The binder covers a largely helical surface of a DUF3630 family protein from Chitinophagaceae, together with parts of the neighbouring strands. It is an antibody Fv with two chains, VH and VL, each numbered sequentially rather than by an antibody scheme. All structures and effects on binding here are computed, so they are plausible estimates rather than measurements.

Target sequence: MQTKNGYPEVVLAAPCESSFFYTTADWLRHEIGISFCNKEKQQNSIYWKFYFGTGIIVLKYDPSTGISLCPAQFANATIEEKAAFKMLTDTMEKANVLIS

Starting design: VH: QVQLVQSGAEVKKPGASVKVSCKASGYTFTNHSINWVRQATGQGLEWMGWMNPSNGRTGYAQKFQGRVTMTRNTSISTAYMELSSLRSEDTAVYYCARRFVDFRSGKIPANDVWGQGTTVTVSS VL: QSVLTQPPSVSAAPGQKVTISCSGSSSNIEDGALYWYQQLPGTAPKLLIYSDSNRESGIPDRFSGSKSGTSATLGITGLQTGDEADYYCGTLPSDSDNEWVFGGGTKLTVL

Co-folded model of the target and the binder:
């Protein structure tokens, strides 16, 4: 997990075709038990948001960066969103899904 | 080698239940979800639901809500699908399939390994 | 209630090429992951193509997949009599909590 743009981000997949986003989203549903509450698509990027704890997290697809997770407000993420994001990444680390 | 081996054929009367088993070998059973798919004679494939062996979570197709239960026994690497209140329309071959995911490769070949199928015949 | 539509049958001679179409919607083809399966007579389905165009390990390159808009195509070149089978498209739609939707299947006859 790296903080390069003023917010934490975890990369789940290197640059890939957008079809891998949907299988990744479905994996999160299966493994973590999240439900997506907002689904947006902007030209070549995809942003699906879900609640985790008291925060909102986004599963993001970008053709240049691949598939990643970050707080939904990015650099404007609240302390609560950053804490929820850490809880999520700790949970995923125990499930052995993070790139190390 | 990765393998899914299913229980044998079943003949049932309307109103009964059937429980099909699917034993996995050659991989870590809890790392991948199991899809259940059925196929009536001369018909297409019909998805029934998924089950995650690591936590027991399930998702069922709306058509089967209330009649299907998908479970597992992780100590013997076996998944189960139980369908209740059987009727003649449930006569089909029932398959289990592995939902493989490997984020390290960036490739996600889902339903990559299938069981051999279990024929369930419902006749009056 | 996603629907994937395939032609019920296609045919071609050995050595020729054939395409099998799969038509759907933005939510199940355009904004989803698409898969192709081969089912030889009396056997379980076998994965050919995953995530639109990726061949599964061991599948010859004469099988190919493509996707454009709300349509997808399985292409088979150099047809062999052993390719005679039912072919299904399947998808992970973006608008459903239920997984997998399958097309009705296409019977390929090699004449």
């Amino acid at each position: 997990m790296q903080t390069k743009n003023g917010y934490p981000e975890v990369v789940l997949a290197a640059p890939c075709e957008s079809s891998f986003f949907y299988t990744t989203a479905d994996w999160l549903r299966h493994e973590i038990g999240i439900s997506f509450c907002n689904k947006e698509k902007q030209q070549n990027s995809i942003y699906w948001k879900f609640y985790f704890g008291t925060g909102i997290i986004v599963l993001k697809y970008d053709p240049s960066t691949g598939i990643s997770l970050c707080p939904a407000q990015f650099a404007n993420a609240t302390i609560e969103e950053k804490a929820a994001f850490k809880m999520l990444t700790d949970t995923m680390e125990k499930a052995n899904v993070l790139i190390s | 080698q990765v393998q899914l081996v299913q229980s044998g054929a079943e003949v049932k009367k309307p109103g009964a239940s059937v429980k099909v088993s699917c034993k996995a070998s050659g991989y870590t059973f809890t790392n991948h979800s199991i899809n259940w798919v059925r196929q009536a004679t001369g018909q297409g494939l019909e998805w029934m639901g998924w089950m995650n062996p690591s936590n027991g979570r399930t998702g069922y197709a709306q058509k089967f809500q209330g009649r299907v239960t998908m479970t597992r026994n992780t100590s013997i690497s076996t998944a189960y699908m139980e369908l209740s209140s059987l009727r003649s329309e449930d006569t089909a071959v029932y398959y289990c399939a592995r939902r493989f995911v490997d984020f390290r490769s960036g490739k996600i070949p889902a339903n990559d390994v299938w069981g051999q199928g279990t024929t369930v015949t419902v006749s009056s | 209630q996603s629907v994937l539509t395939q032609p019920p049958s296609v045919s071609a001679a050995p050595g020729q090429k054939v395409t099998i179409s799969c038509s759907g919607s933005s939510s199940n083809i355009e904004d989803g992951a698409l898969y192709w399966y081969q089912q030889l007579p009396g056997t379980a389905p076998k994965l050919l193509i995953y995530s639109d165009s990726n061949r599964e390990s061991g599948i010859p390159d004469r099988f190919s997949g493509s996707k454009s808009g709300t349509s997808a195509t399985l292409g088979i070149t150099g047809l062999q009599t052993g390719d005679e089978a039912d072919y299904y498209c399947g998808t992970l739609p973006s608008d459903s909590d239920n997984e997998w939707v399958f097309g009705g299947g296409t019977k390929l006859t090699v004449l």

The target helix offers aromatic side chains at Phe20, Tyr22 and Trp27, and polar ones at Asp26, His30 and Glu31. In the starting model, VH Ser33, Trp50, Asn52 and Asn55 form hydrogen bonds around target His30 and Glu31. VH Arg99 pairs with target Asp26, while nonpolar residues of CDR-H3 lie along the helix. VL Asp31 rests against target Tyr22 and forms a salt bridge with target Lys41.

Each mutant is built on, and compared with, the best design so far, called the incumbent.

## Mutant 1

VH p.Ser33Asn + p.Arg99Ser + p.Phe103Ile is predicted to impair binding. In the incumbent, VH Ser33 hydrogen-bonds to target His30, VH Arg99 pairs with target Asp26, and VH Phe103 lies against target Thr24 and Trp27. The mutant cannot be placed reliably, so its contacts are unknown. Serine cannot keep the salt bridge and isoleucine lacks a flat ring, but no single mutation can be blamed. The starting design stays.

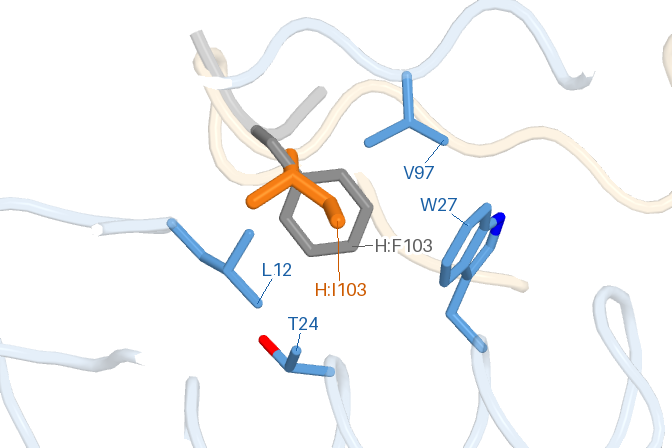
VH p.Phe103Ile near target Thr24 and Trp27, with the old side chain gray, the new one orange and target residues blue. Each close-up shows one of several predicted models, with close polar atoms joined by dashes; some don't hold up in repeat predictions, and the text doesn't count them.

## Mutant 2

Predicted binding is essentially unchanged by VH p.Ser105Gly + p.Gly106Arg + p.Pro109Arg. VH Gly106 only grazes target Phe20, whereas arginine lies against the ring and hydrogen-bonds to the backbone of target Ala14. The other two positions make no lasting contact before or after. Further gains, such as VH Phe103 reaching target Phe20, may be offset as VH Val101 leaves target Trp27 and VH Ile108 leaves Phe20. The mutant is not kept.

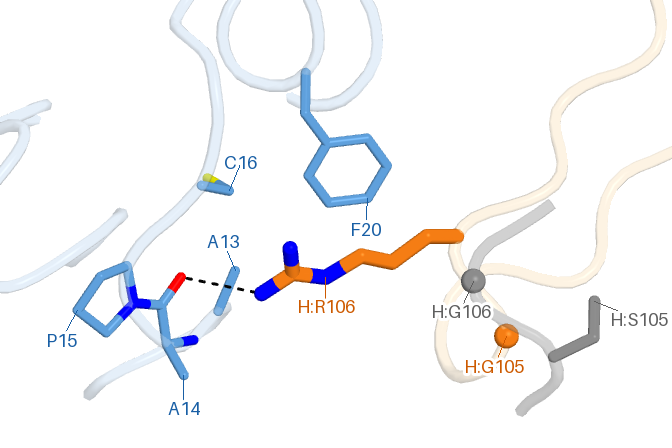
VH p.Gly106Arg + p.Ser105Gly near target Ala14 and Phe20, with the old binder laid onto the new pose.

## Mutant 3

VH p.Arg57Phe + p.Gly106Arg + p.Lys107Ile is predicted to improve binding. Where VH Arg57 meets only target Gly33, phenylalanine covers Glu31, Ile32 and Gly33, suggesting that a broad ring suits the end of the helix. VH Arg106 and Phe103 settle against target Phe20, while VH Ile107 loses the lysine's faint touch there. VH Val101 parts from target Trp27, and VL Ser94 from target Trp48. The added packing plausibly outweighs these losses, and all three mutations pass into the new incumbent.

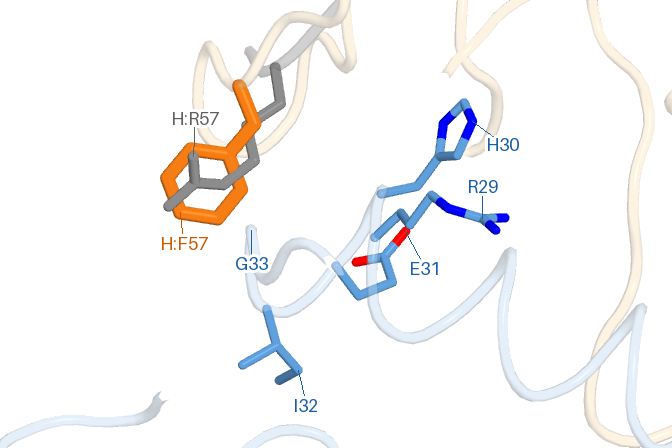
VH p.Arg57Phe beside target Glu31, Ile32 and Gly33.

## Mutant 4

On its own, VH p.Pro109Arg leaves predicted binding about the same. The proline only brushes target Thr23 and the arginine finds no steady partner, so little appears to be lost or gained. The incumbent stands.

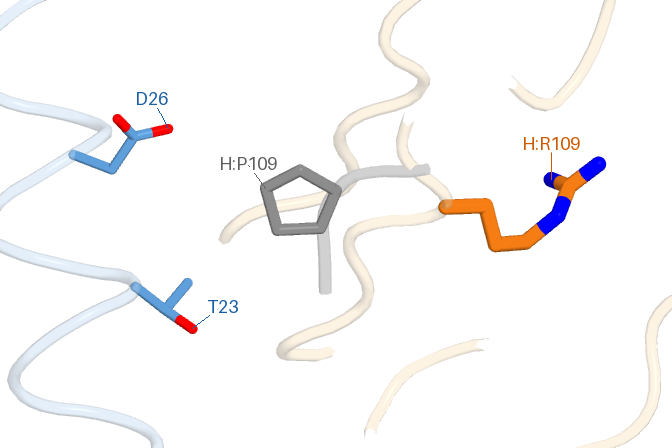
VH p.Pro109Arg with target Thr23 and Asp26.

## Mutant 5

The combination VH p.Ser33Arg + VH p.Asn52Ser + VL p.Ser96Lys is predicted to impair binding severely. In the incumbent, VH Ser33 hydrogen-bonds to target His30, and VH Asn52 to the His30 backbone and to target Glu31. VL Ser96 skims target Arg29 and Lys39. No dependable model of the new complex emerges. Arginine may crowd the histidine, serine may fall short of its partners, and lysine brings positive charge near basic residues. None is carried forward.

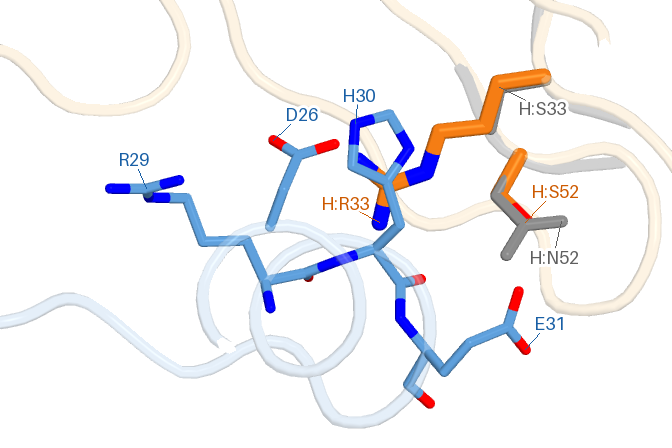
VH p.Ser33Arg + p.Asn52Ser near target His30 and Glu31, with the mutant laid onto the earlier design's pose.

## Mutant 6

VH p.Phe57Arg + p.Arg99Glu + p.Arg104Ser is predicted to impair binding and is discarded. It removes the ring over target Glu31 to Gly33, the salt bridge to target Asp26, and the side chain resting on target Asn96. Its placement is uncertain, but a glutamate at VH 99 would be expected to repel the target aspartate.

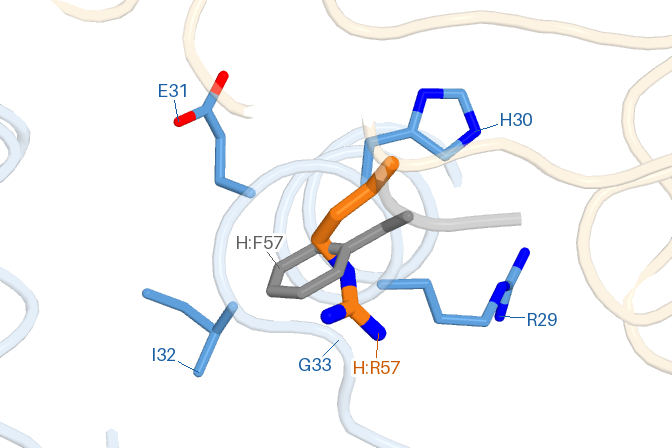
VH p.Phe57Arg beside target Arg29 to Gly33.

## Mutant 7

Together, VH p.Pro109Arg + VL p.Asn98Glu + VL p.Glu99Ser are predicted to improve binding. VL Glu99 has no stable target contact, but serine there hydrogen-bonds to target Asp26. VH Arg109 and VL Glu98 hold no contact, where their predecessors graze target Thr23 and Arg29. VH Phe103 also gains contact with target Ile99.

Replacing an acid with a hydroxyl near target Asp26 is an attractive explanation, especially as the VH mutation alone is neutral in mutant 4, but the serine is not tested separately. This mutant becomes the incumbent.

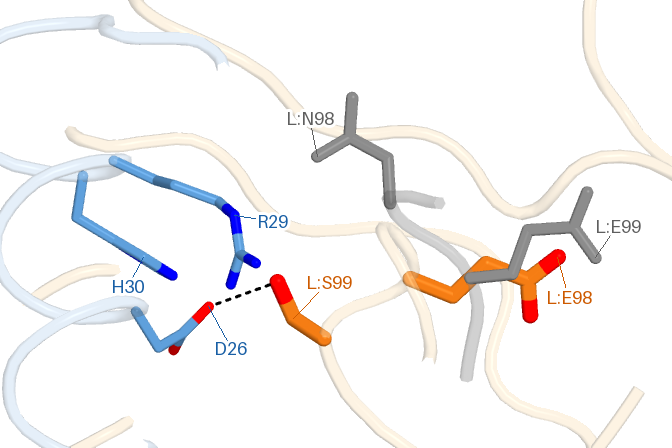
VL p.Asn98Glu + p.Glu99Ser near target Asp26, Arg29 and His30.

## Mutant 8

Restoring starting residues through VH p.Phe57Arg + VH p.Arg106Gly + VL p.Glu98Asn is predicted to impair binding greatly. In the incumbent, VH Phe57 covers the end of the helix, VH Arg106 engages target Phe20 and the Ala14 backbone, and VL Glu98 has no steady partner. The mutant's contacts cannot be read with confidence, though a weakened hold at both ends of the helix is a reasonable inference. The incumbent remains.

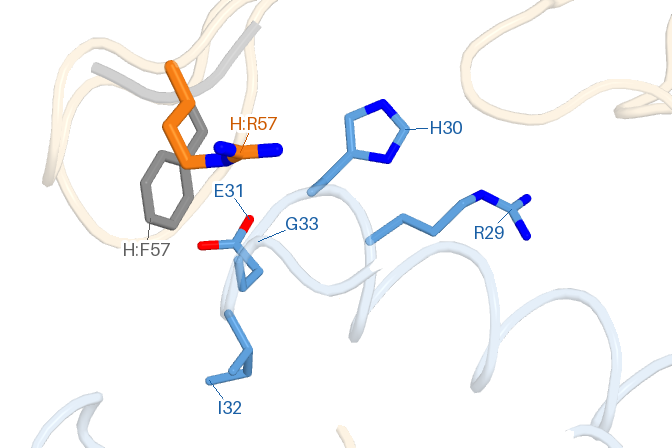
VH p.Phe57Arg with target Glu31, Ile32 and Gly33.

## Mutant 9

VH p.Phe57Thr + VH p.Arg106Ala + VL p.Asp31Tyr is predicted to impair binding sharply, so it is dropped. Threonine and alanine offer less surface than the side chains covering target Glu31 to Gly33 and Phe20, and tyrosine cannot form the salt bridge of VL Asp31 with target Lys41. Without a trustworthy pose, these remain possible causes only.

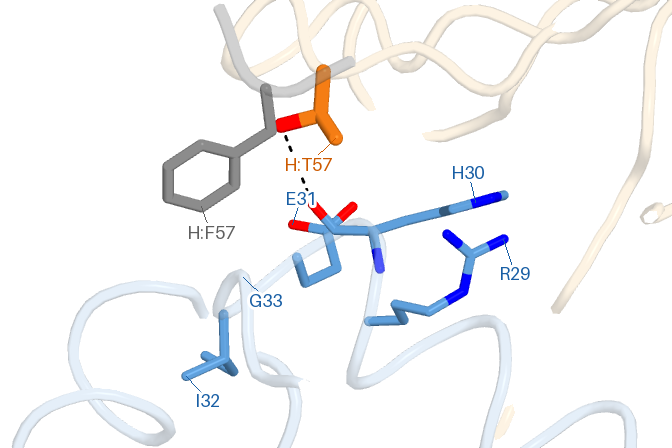
VH p.Phe57Thr beside target Arg29 to Gly33.

## Mutant 10

The single mutation VH p.Asp102Glu is predicted to improve binding. It keeps the charge and lengthens the side chain by one methylene group. Neither residue makes a lasting contact with the target, so the contacts do not explain the gain. VH Glu102 joins the incumbent.

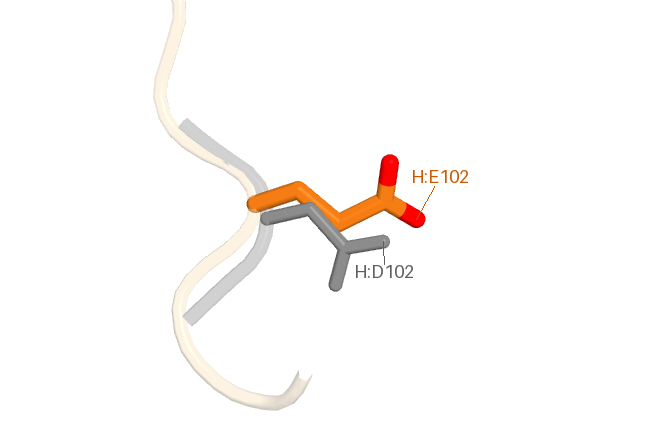
VH p.Asp102Glu, with no target residue close enough to be drawn.

## Mutant 11

Introducing VH p.Phe57Arg + VH p.Arg99Glu + VL p.Glu98Asp is predicted to impair binding heavily. VL Glu98 holds no target contact, whereas VH Arg99 pairs with target Asp26 and both lies against and hydrogen-bonds to target His30. The new arrangement is unresolved, but suspicion falls on the charge reversal and the lost VH Phe57 ring, both shared with mutant 6. The incumbent is retained.

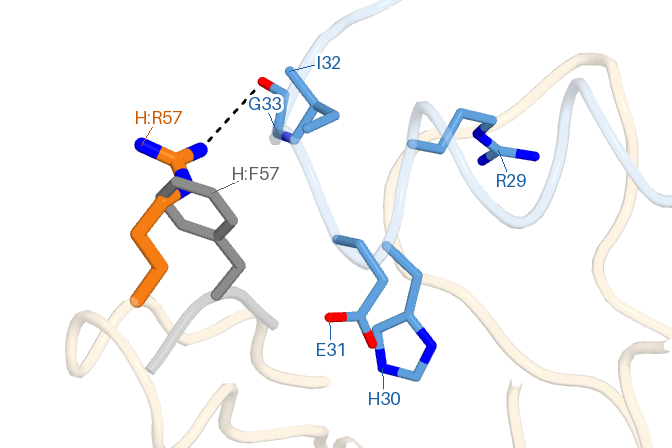
VH p.Phe57Arg near target His30 to Gly33.

## Mutant 12

VL p.Asp31Tyr + p.Gly32His + p.Asp97Gln is predicted to impair binding by a wide margin. VL Tyr31 gives up the aspartate's contacts with target Tyr22 and Lys41 and merely skims target Ser18 and Ser19. VL His32 reaches target Tyr22, where glycine only brushes Ser19. VL Gln97 trades a salt bridge with target Lys39 for hydrogen bonds to target Arg29 and the Phe36 backbone. Both lysines lose their acidic partners, and the new contacts apparently do not compensate. The mutant is set aside.

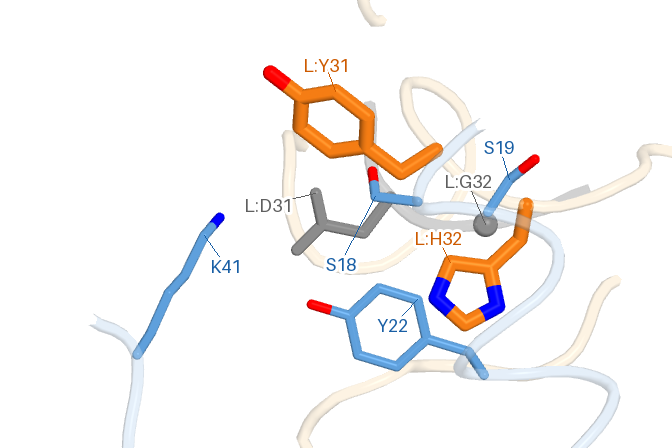
VL p.Asp31Tyr + p.Gly32His near target Ser18, Ser19, Tyr22 and Lys41.

## Mutant 13

The set VH p.Arg99Ala + VL p.Leu92Val + VL p.Ser96Lys is predicted to impair binding strongly. Alanine loses the arginine's hold on target Asp26 and His30, and valine scarcely reaches Asp26, against which the leucine rests. VL 96 stays marginal. VH Phe57 also slips off target Glu31, while VH Trp50 gains a hydrogen bond to target His30, among other added contacts. Uncovering Asp26 is a likely cost, and the incumbent stays.

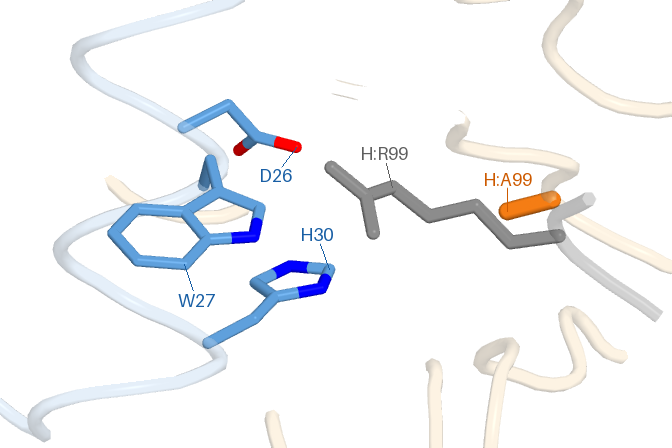
VH p.Arg99Ala with target Asp26, Trp27 and His30.

## Mutant 14

VH p.Arg99Gln + VL p.Asp31Arg + VL p.Leu92Thr is predicted to impair binding and is not kept. The neutral glutamine hardly touches target Asp26, so that salt bridge is gone. VL Arg31 still lies against target Tyr22 but puts a positive charge beside target Lys41. VL Thr92 keeps the contact with Asp26. With this packing preserved, the lost charge pairing seems the likelier cause.

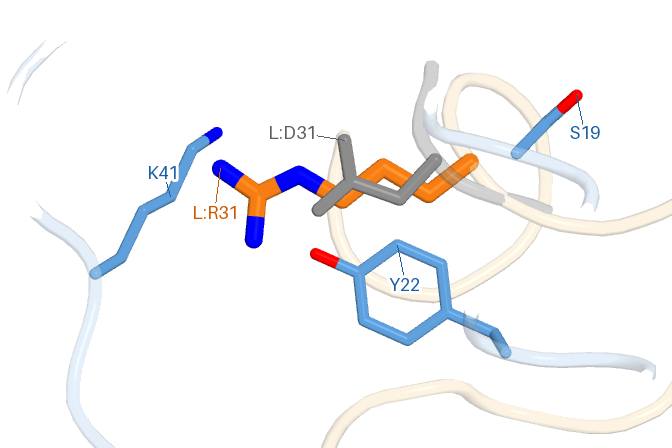
VL p.Asp31Arg beside target Ser19, Tyr22 and Lys41.

## Mutant 15

Combining VH p.Asn52Thr + VL p.Asp31Leu + VL p.Leu92Asn is predicted to impair binding severely. VH Thr52 keeps the hydrogen bond to the target His30 backbone but loses that to Glu31, and VH Ser33 lets go of His30. VL Leu31 rests on target Tyr22 yet cannot pair with Lys41. VL Asn92 exchanges packing for a hydrogen bond to target Asp26, which seemingly does not repay the other polar losses. The incumbent holds.

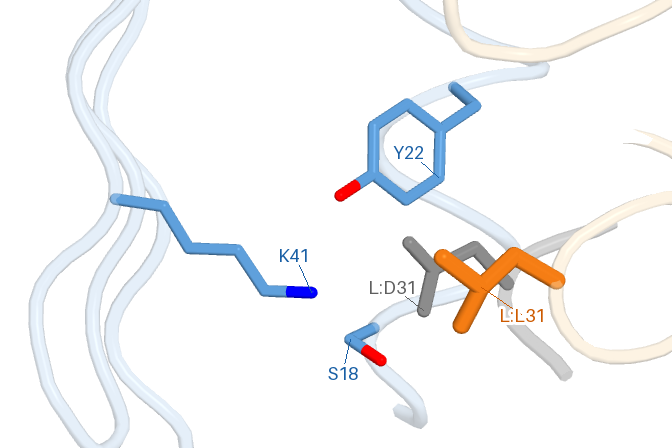
VL p.Asp31Leu beside target Ser18, Tyr22 and Lys41.

## The resulting design

The best design is mutant 10, which carries VH p.Arg57Phe + p.Asp102Glu + p.Gly106Arg + p.Lys107Ile + p.Pro109Arg and VL p.Asn98Glu + p.Glu99Ser. Together these are predicted to improve binding greatly over the start, with moderate confidence in the modelled interface.

Final design: VH: QVQLVQSGAEVKKPGASVKVSCKASGYTFTNHSINWVRQATGQGLEWMGWMNPSNGFTGYAQKFQGRVTMTRNTSISTAYMELSSLRSEDTAVYYCARRFVEFRSRIIRANDVWGQGTTVTVSS VL: QSVLTQPPSVSAAPGQKVTISCSGSSSNIEDGALYWYQQLPGTAPKLLIYSDSNRESGIPDRFSGSKSGTSATLGITGLQTGDEADYYCGTLPSDSDESWVFGGGTKLTVL

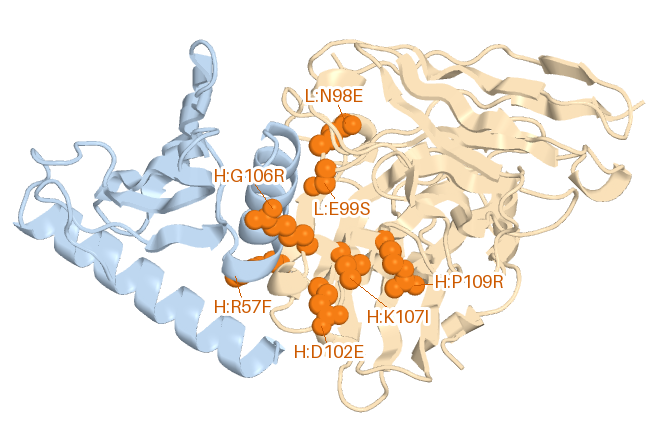
The whole final complex, with the target pale blue, the binder pale orange and side chains that differ from the start as orange spheres.

## What the target wants

At the centre of the helix, the predictions favor surrounding target Asp26 with arginine at VH 99, leucine at VL 92 and a small hydroxyl side chain at VL 99. Around target His30 and Glu31 they favor compact hydrogen-bonding residues, VH Ser33 and Asn52, alongside the unvaried VH Trp50 and Asn55. Target Lys41 and Lys39 appear best served by acids at VL 31 and 97.

Packing completes the modelled interface: an aromatic ring at VH 57 over target Glu31 to Gly33, another at VH 103 against target Phe20, Thr24 and Trp27, and a long arginine at VH 106 on Phe20. Glutamate is preferred to aspartate at VH 102, for no evident reason.

The predictions argue against removing or reversing the paired charges, enlarging VH 33, or giving up those packing side chains. Most of these preferences come from grouped mutations, so they are firmer as an overall pattern than at any one position.